# Editing a minibinder against a cupin domain protein

The target is a cupin domain protein from Propionibacterium acidifaciens.

Target sequence: MDERIITIADHARSSEEAAVKTVLHSTDTSSTSVWVVRPGQQVRLHRHHHAGDVWVCLAGTGLYHPGPGVDVPLRAGQVAVAPKEACHGLTNTGDEDVVFVSVCPETSDYEPID

Starting binder sequence: SREEAERILREIERELEKDGKLSVADLAQFQVYYSLYMQAGKLSGRLGRLMLRILRRGAKTDPANAPILRALANELEAELEERERRSQ

Every structure and binding outcome here is a computer prediction, and none has been measured in an experiment.

## 1. Gln39 to Asp and Arg86 to Lys

Is a binder with Gln39 to Asp and Arg86 to Lys predicted to retain less affinity than the starting design? Yes, far less, so the starting design remains the running best.

Gln39, in helix 2, rests against target Ala18 and Trp35 and hydrogen-bonds to the backbone of target Arg44. Binder Arg86, in helix 4, lies near that same positively charged arginine. The variant has no reliable bound position. Asp is shorter, charged and unable to donate a hydrogen bond, which may matter, but the edits cannot be judged separately.

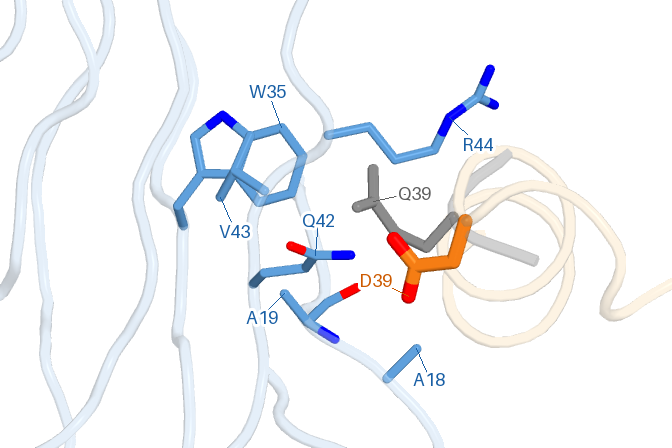
Gln39 to Asp, laid onto the earlier pose near target Ala18, Trp35 and Arg44, with the old side chain gray, the new one orange and target residues blue. Only one of the repeated predictions is pictured each time, with dashes for its possible hydrogen bonds; the text counts only contacts that most of the models share.

## 2. Leu69 to Ala

Is the Leu69 to Ala variant predicted to bind worse than the running best? Yes, worse, and the edit is dropped.

Neither side chain keeps in contact with the target, although binder Gln39 loses touch with target Ala18. The contacts offer no clear explanation. Leucine may help support helix 4 within the binder's own fold.

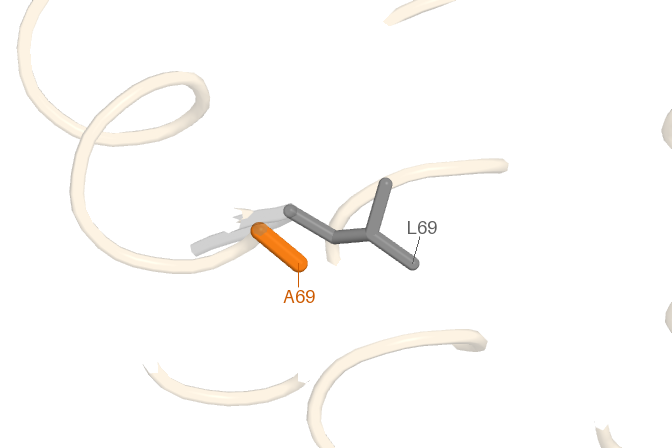
Leu69 to Ala, with no target residue close enough to be drawn.

## 3. Pro67 to Gly

What does Pro67 to Gly do to predicted target engagement? It strengthens it, and this design becomes the running best.

Pro67, in helix 4, leans on target Ser26, which glycine only grazes. Binder Gln39 again loses target Ala18, so that loss alone is unlikely to explain the previous result. With no contact gained, one possibility is that removing proline's rigid ring lets the helix settle more comfortably.

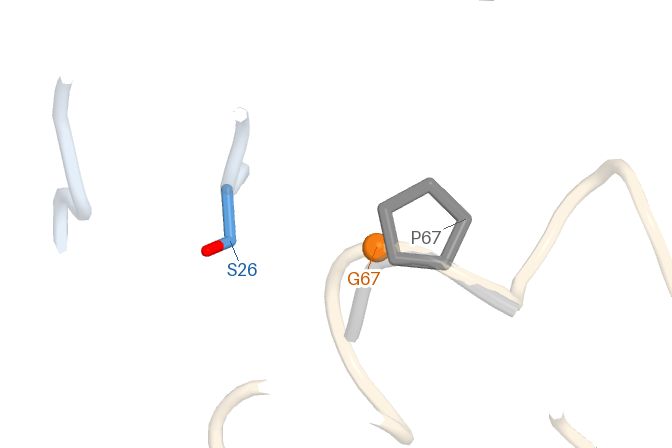
Pro67 to Gly beside target Ser26.

## 4. Gln39 to Tyr and Asn74 to His

Suppose Gln39 to Tyr and Asn74 to His are introduced. Is binding predicted to drop? No, it is predicted to rise, and both edits join Gly67 in the running best.

Tyrosine gives up the hydrogen bond to target Arg44 but lies against target Lys21 as well as Trp35. An aromatic ring suits both lysine's hydrocarbon stem and tryptophan's ring. Binder Asn74 only brushed target Thr107, and histidine finds no lasting partner.

The whole binder shifts. Its Val24 gains target His11, Ala28 gains target Arg13, and Gln31 settles against target Val23. Meanwhile, binder Leu72 leaves Val23, and binder Glu75 and Glu79 lose their salt bridges to target Lys21 and Arg44. Tyrosine is a plausible cause, but the gain belongs to the pair.

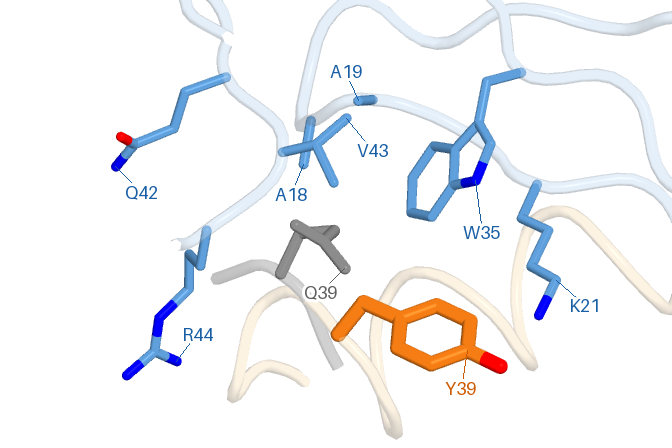
Gln39 to Tyr, with target residues including Lys21, Trp35 and Arg44.

## 5. Tyr39 to Trp

Is the Tyr39 to Trp variant predicted to retain less affinity than the running best? No, about the same, and tyrosine stays.

Tryptophan keeps the contacts with target Lys21 and Trp35 and also reaches target Tyr110. The site seems to accept either aromatic ring without rewarding the extra reach.

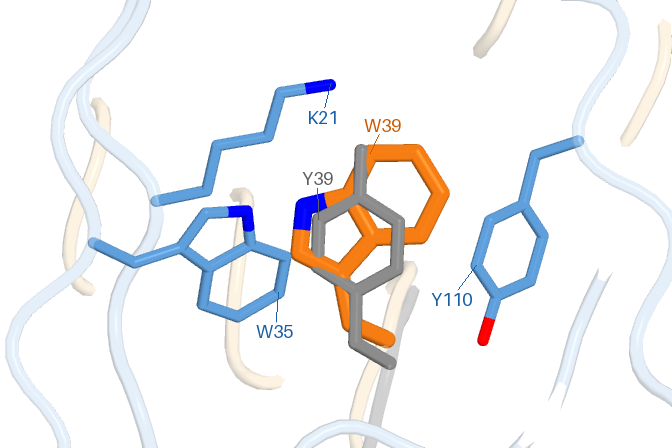
Tyr39 to Trp among target Lys21, Trp35 and Tyr110.

## 6. Val24 to Thr and Ala64 to Val

Is a variant with Val24 to Thr and Ala64 to Val predicted to bind worse? No, it is comparable to the running best, and neither edit is kept.

In helix 2, threonine has much the same shape as valine and preserves the contact with target His11, which binder Ala28 now also meets. In helix 4, Val64 reaches target Met1, where alanine had no regular partner. Together these additions bring no evident benefit.

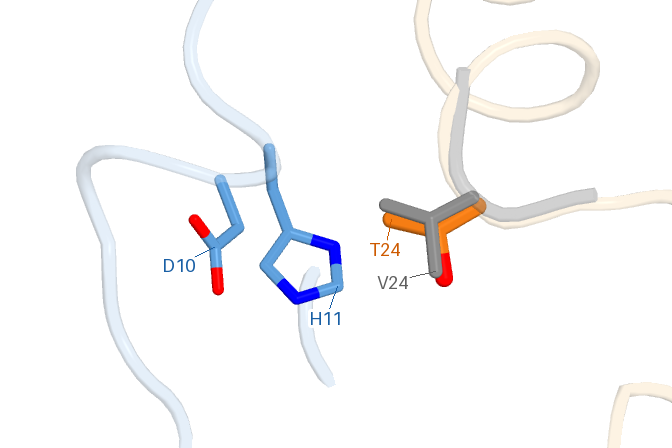
Val24 to Thr near target Asp10 and His11.

## 7. Gln31 to Met

How does Gln31 to Met affect predicted engagement? It weakens it greatly, so glutamine stays.

Gln31, in helix 2, fits against target Thr22 and Val23 and hydrogen-bonds to the backbone of Val23, which lies in a strand. Methionine has similar reach but no amide, and the variant has no dependable placement on the target. The backbone hydrogen bond may be an anchor.

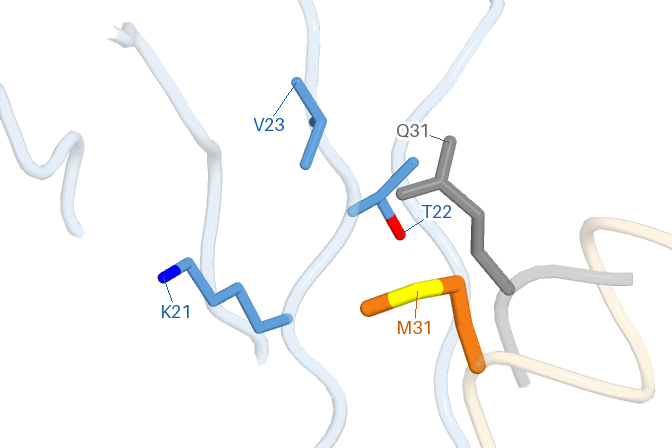
Gln31 to Met beside target Lys21, Thr22 and Val23.

## 8. Ile68 to Ala

If Ile68 to Ala is introduced, is binding predicted to drop? Yes, steeply, and the edit is discarded.

From helix 4, Ile68 covers target Val23, Leu24 and His25. With alanine, no convincing complex emerges. A lone methyl group probably cannot supply the hydrophobic bulk that this stretch of strand needs.

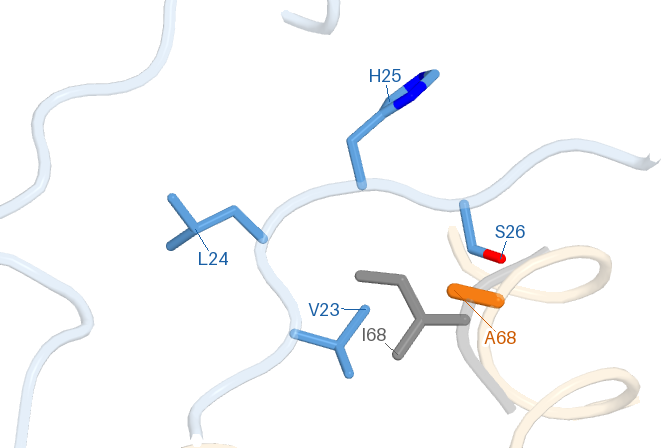
Ile68 to Ala, laid onto the earlier pose beside target Val23, Leu24, His25 and Ser26.

## 9. Gln31 to Leu

Is the Gln31 to Leu variant predicted to retain less affinity than the running best? Yes, far less, and it is set aside.

Again the binder's position becomes uncertain. Leucine could offer a greasy surface to target Thr22 and Val23, but its side chain cannot hydrogen-bond to their backbone. As with methionine, hydrophobic contact appears to be no substitute for the amide.

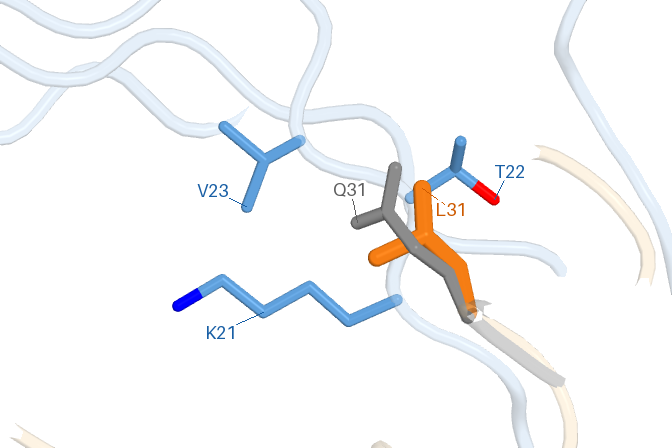
Gln31 to Leu, laid onto the earlier pose beside target Lys21, Thr22 and Val23.

## 10. Leu36 to Glu

Is the Leu36 to Glu variant predicted to bind worse than the running best? No, they are comparable, and leucine stays.

Leu36, in helix 2, touches Glu17 and Ala18 in a target loop. Glutamate keeps Glu17, despite their like charges, and exchanges Ala18 for a hydrogen bond to target Ser15. Binder Lys42 also loses its contact with Glu17. The new bond may offset these losses.

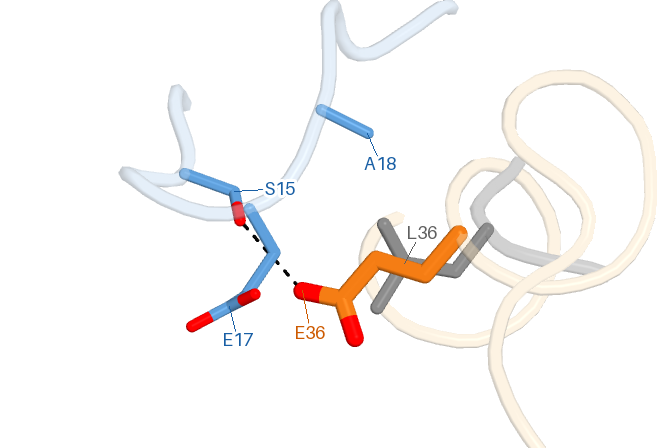
Leu36 to Glu near target Ser15, Glu17 and Ala18.

## 11. Gln31 to Glu

What follows for predicted engagement from Gln31 to Glu? It becomes much weaker, and glutamine is retained.

Glutamate nearly matches glutamine's shape, yet it too leaves the binder without a trustworthy bound position. It adds a negative charge and lacks the amide's hydrogen bond donor. Methionine and leucine also lack that donor, which suggests that Gln31 is needed to donate a bond to the backbone of target Val23.

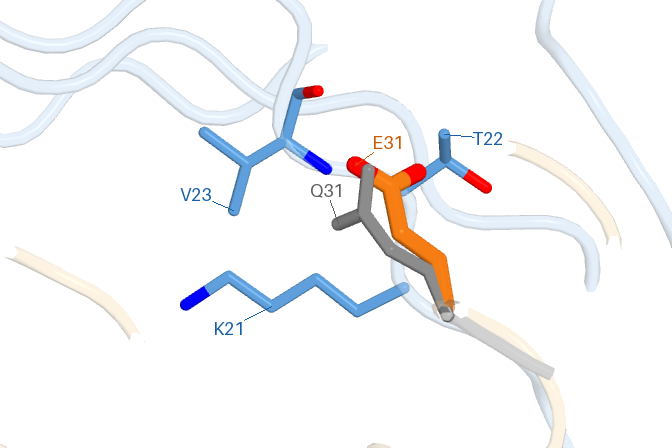
Gln31 to Glu, laid onto the earlier pose beside target Lys21, Thr22 and Val23.

## 12. Ile68 to Leu

Assume Ile68 to Leu is made. Is binding predicted to drop? No, it is predicted to stay about level, and the running best keeps isoleucine.

Leucine holds target Val23 but releases Leu24 and His25. Binder Leu72 joins it on Val23, binder Ala28 gains target His11, and binder Lys42 loses target Glu17. Set beside the alanine result, this suggests that enough bulk over Val23 matters more than the exact shape.

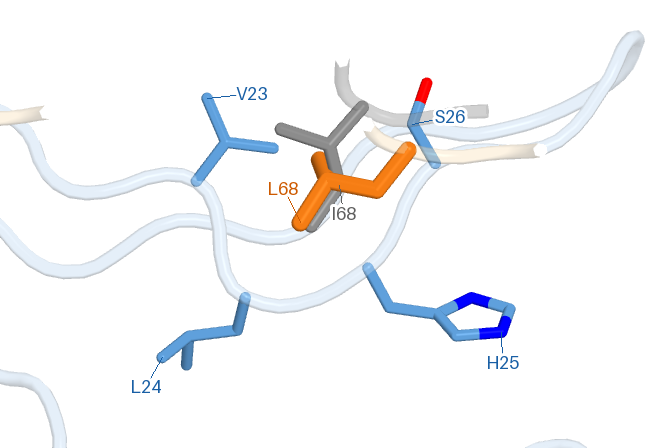
Ile68 to Leu beside target Val23, Leu24, His25 and Ser26.

## 13. Ala40 to Phe

Is the Ala40 to Phe variant predicted to retain less affinity than the running best? Yes, much less, so alanine stays.

Ala40, in helix 2, just skims target Ala18. Phenylalanine presses against both Ala18 and Ala19, while binder Ile68 loses target Leu24. The large ring may crowd the loop and disturb the fit elsewhere, so added contact need not be useful contact.

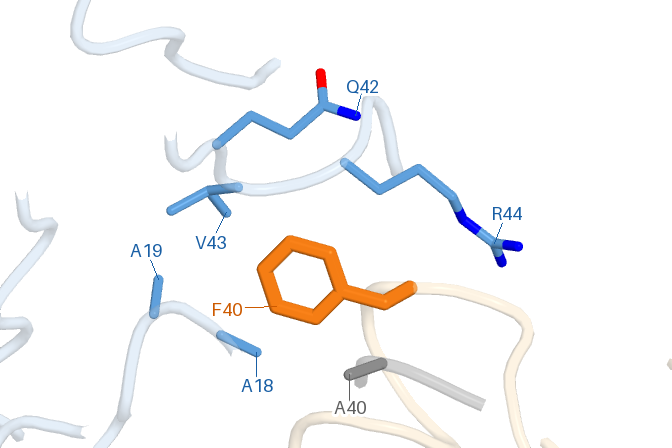
Ala40 to Phe, with target residues including Ala18, Ala19 and Arg44.

## 14. Ala64 to Asp

Is the Ala64 to Asp variant predicted to bind worse? No, it is comparable to the running best, and it is not carried forward.

Alanine has no lasting target partner, whereas aspartate brings a negative charge near target Asp2. The ends of chains are often mobile, which may soften the repulsion. Binder Ile68 loses target Leu24 here too, so that loss alone probably does not explain the Phe40 result.

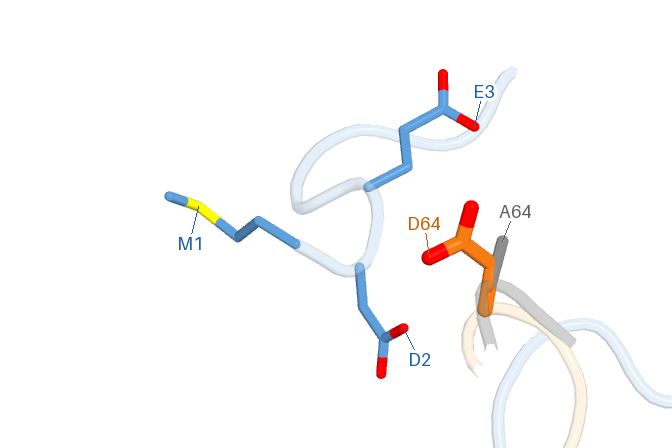
Ala64 to Asp near target Met1, Asp2 and Glu3.

## 15. Lys42 to Ala and Ile68 to Val

What do Lys42 to Ala and Ile68 to Val do to predicted engagement? They weaken it greatly, and both are dropped.

Shortening Lys42, in a binder loop, removes its contact with target Glu17. Val68 keeps target Val23 and His25 but not Leu24. Binder Ala28 gains target His11, Leu72 gains target Val23, and Tyr39 hydrogen-bonds to target Lys21, without rescuing the design. Valine may be too small, but neither edit is tested alone.

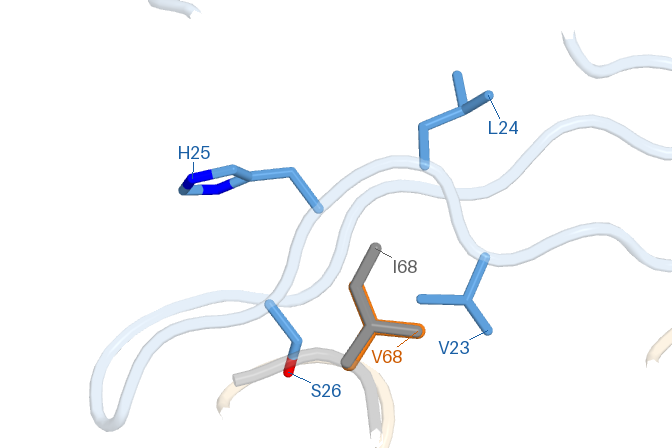
Ile68 to Val beside target Val23, Leu24, His25 and Ser26.

## 16. Glu6 to Leu and Val32 to Ile

Suppose Glu6 to Leu and Val32 to Ile are introduced. Is binding predicted to drop? Yes, sharply, and the running best is unchanged.

Position 6, in helix 1, has no regular target contact either way. Val32, in helix 2, sits against target Arg13 and Val20, but isoleucine keeps only Arg13. Binder Val24, Lys42 and Ile68 lose target His11, Glu17 and Leu24, respectively. In exchange, binder Tyr39 and Glu75 form a hydrogen bond and a salt bridge with target Lys21, and binder Leu72 meets target Val23. The extra carbon may spoil a snug fit, though Leu6 could instead affect the binder's fold.

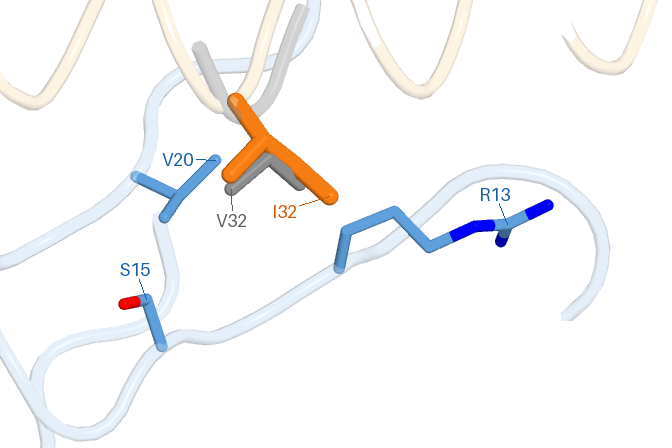
Val32 to Ile near target Arg13, Ser15 and Val20.

## 17. Ala71 to His

Is the Ala71 to His variant predicted to retain less affinity than the running best? No, it is predicted to hold more, and it becomes the running best.

Ala71, in helix 4, scarcely reaches target Ser26. Histidine rests against that serine and hydrogen-bonds to it. A longer side chain with ring nitrogens suits this small polar partner, and the new interaction probably accounts for the gain.

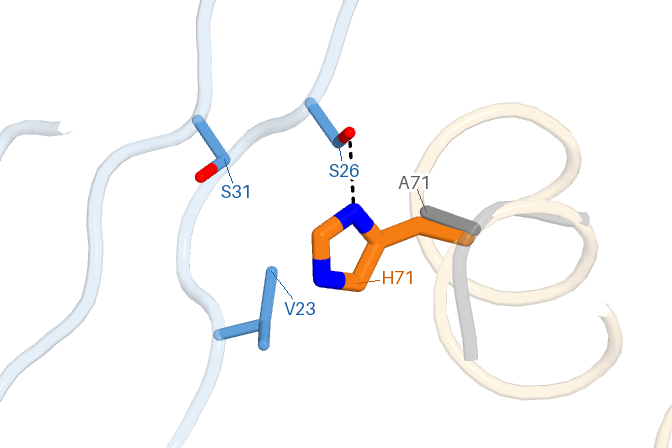
Ala71 to His near target Val23, Ser26 and Ser31.

## 18. Leu36 to Ile

Is the Leu36 to Ile variant predicted to bind worse than the running best? Yes, worse, and leucine stays.

Isoleucine keeps target Glu17 but loses Ala18, without the bond to Ser15 that glutamate made. Binder Val24 and Lys42 also lose target His11 and Glu17. Unlike leucine and glutamate, isoleucine branches right next to the backbone, which may fit poorly here.

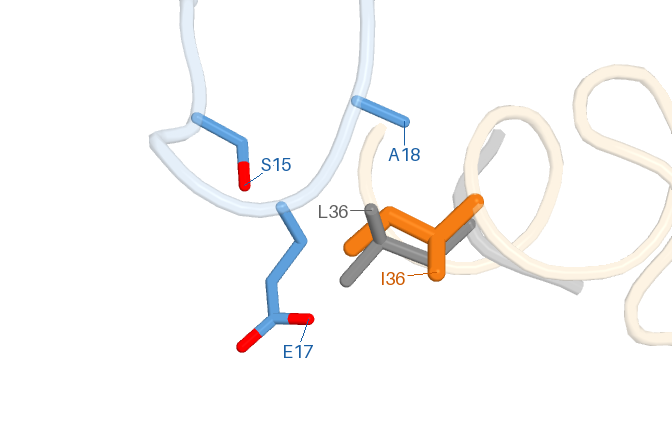
Leu36 to Ile near target Ser15, Glu17 and Ala18.

## The best design and what the target wants

The best overall is design 17, which carries Pro67 to Gly, Gln39 to Tyr, Asn74 to His and Ala71 to His. It is predicted to bind far better than the starting design, with a confidently modelled interface.

Final binder sequence: SREEAERILREIERELEKDGKLSVADLAQFQVYYSLYMYAGKLSGRLGRLMLRILRRGAKTDPANAGILRHLAHELEAELEERERRSQ

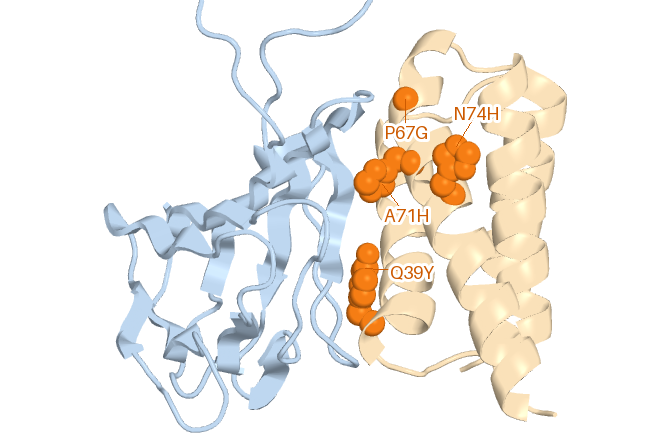
The final complex, with the target pale blue, the binder pale orange and side chains that differ from the start as orange spheres.

The predictions favor a binder whose helices 2 and 4 cover the target strand from Val20 to Ser26. In helix 2, they favor Gln31 bonding to the backbone of target Val23, and an aromatic residue at position 39 against target Lys21 and Trp35. Binder Val32 and Ser35 meet target Val20, and Ser35, which is never varied, also bonds to the backbone of target Lys21. Position 36 accepts leucine or glutamate beside the target loop.

In helix 4, the predictions favor isoleucine or leucine at 68 over target Val23, histidine at 71 bonding to target Ser26, and glycine over proline at 67. Position 64 appears tolerant.

They argue against replacing the amide at 31, trimming 68 or 69 to alanine, placing a bulky ring at 40, or using isoleucine at 36. Binder Asp39, Val68 and Ile32 also warrant caution, although each fares poorly only in combination with another edit.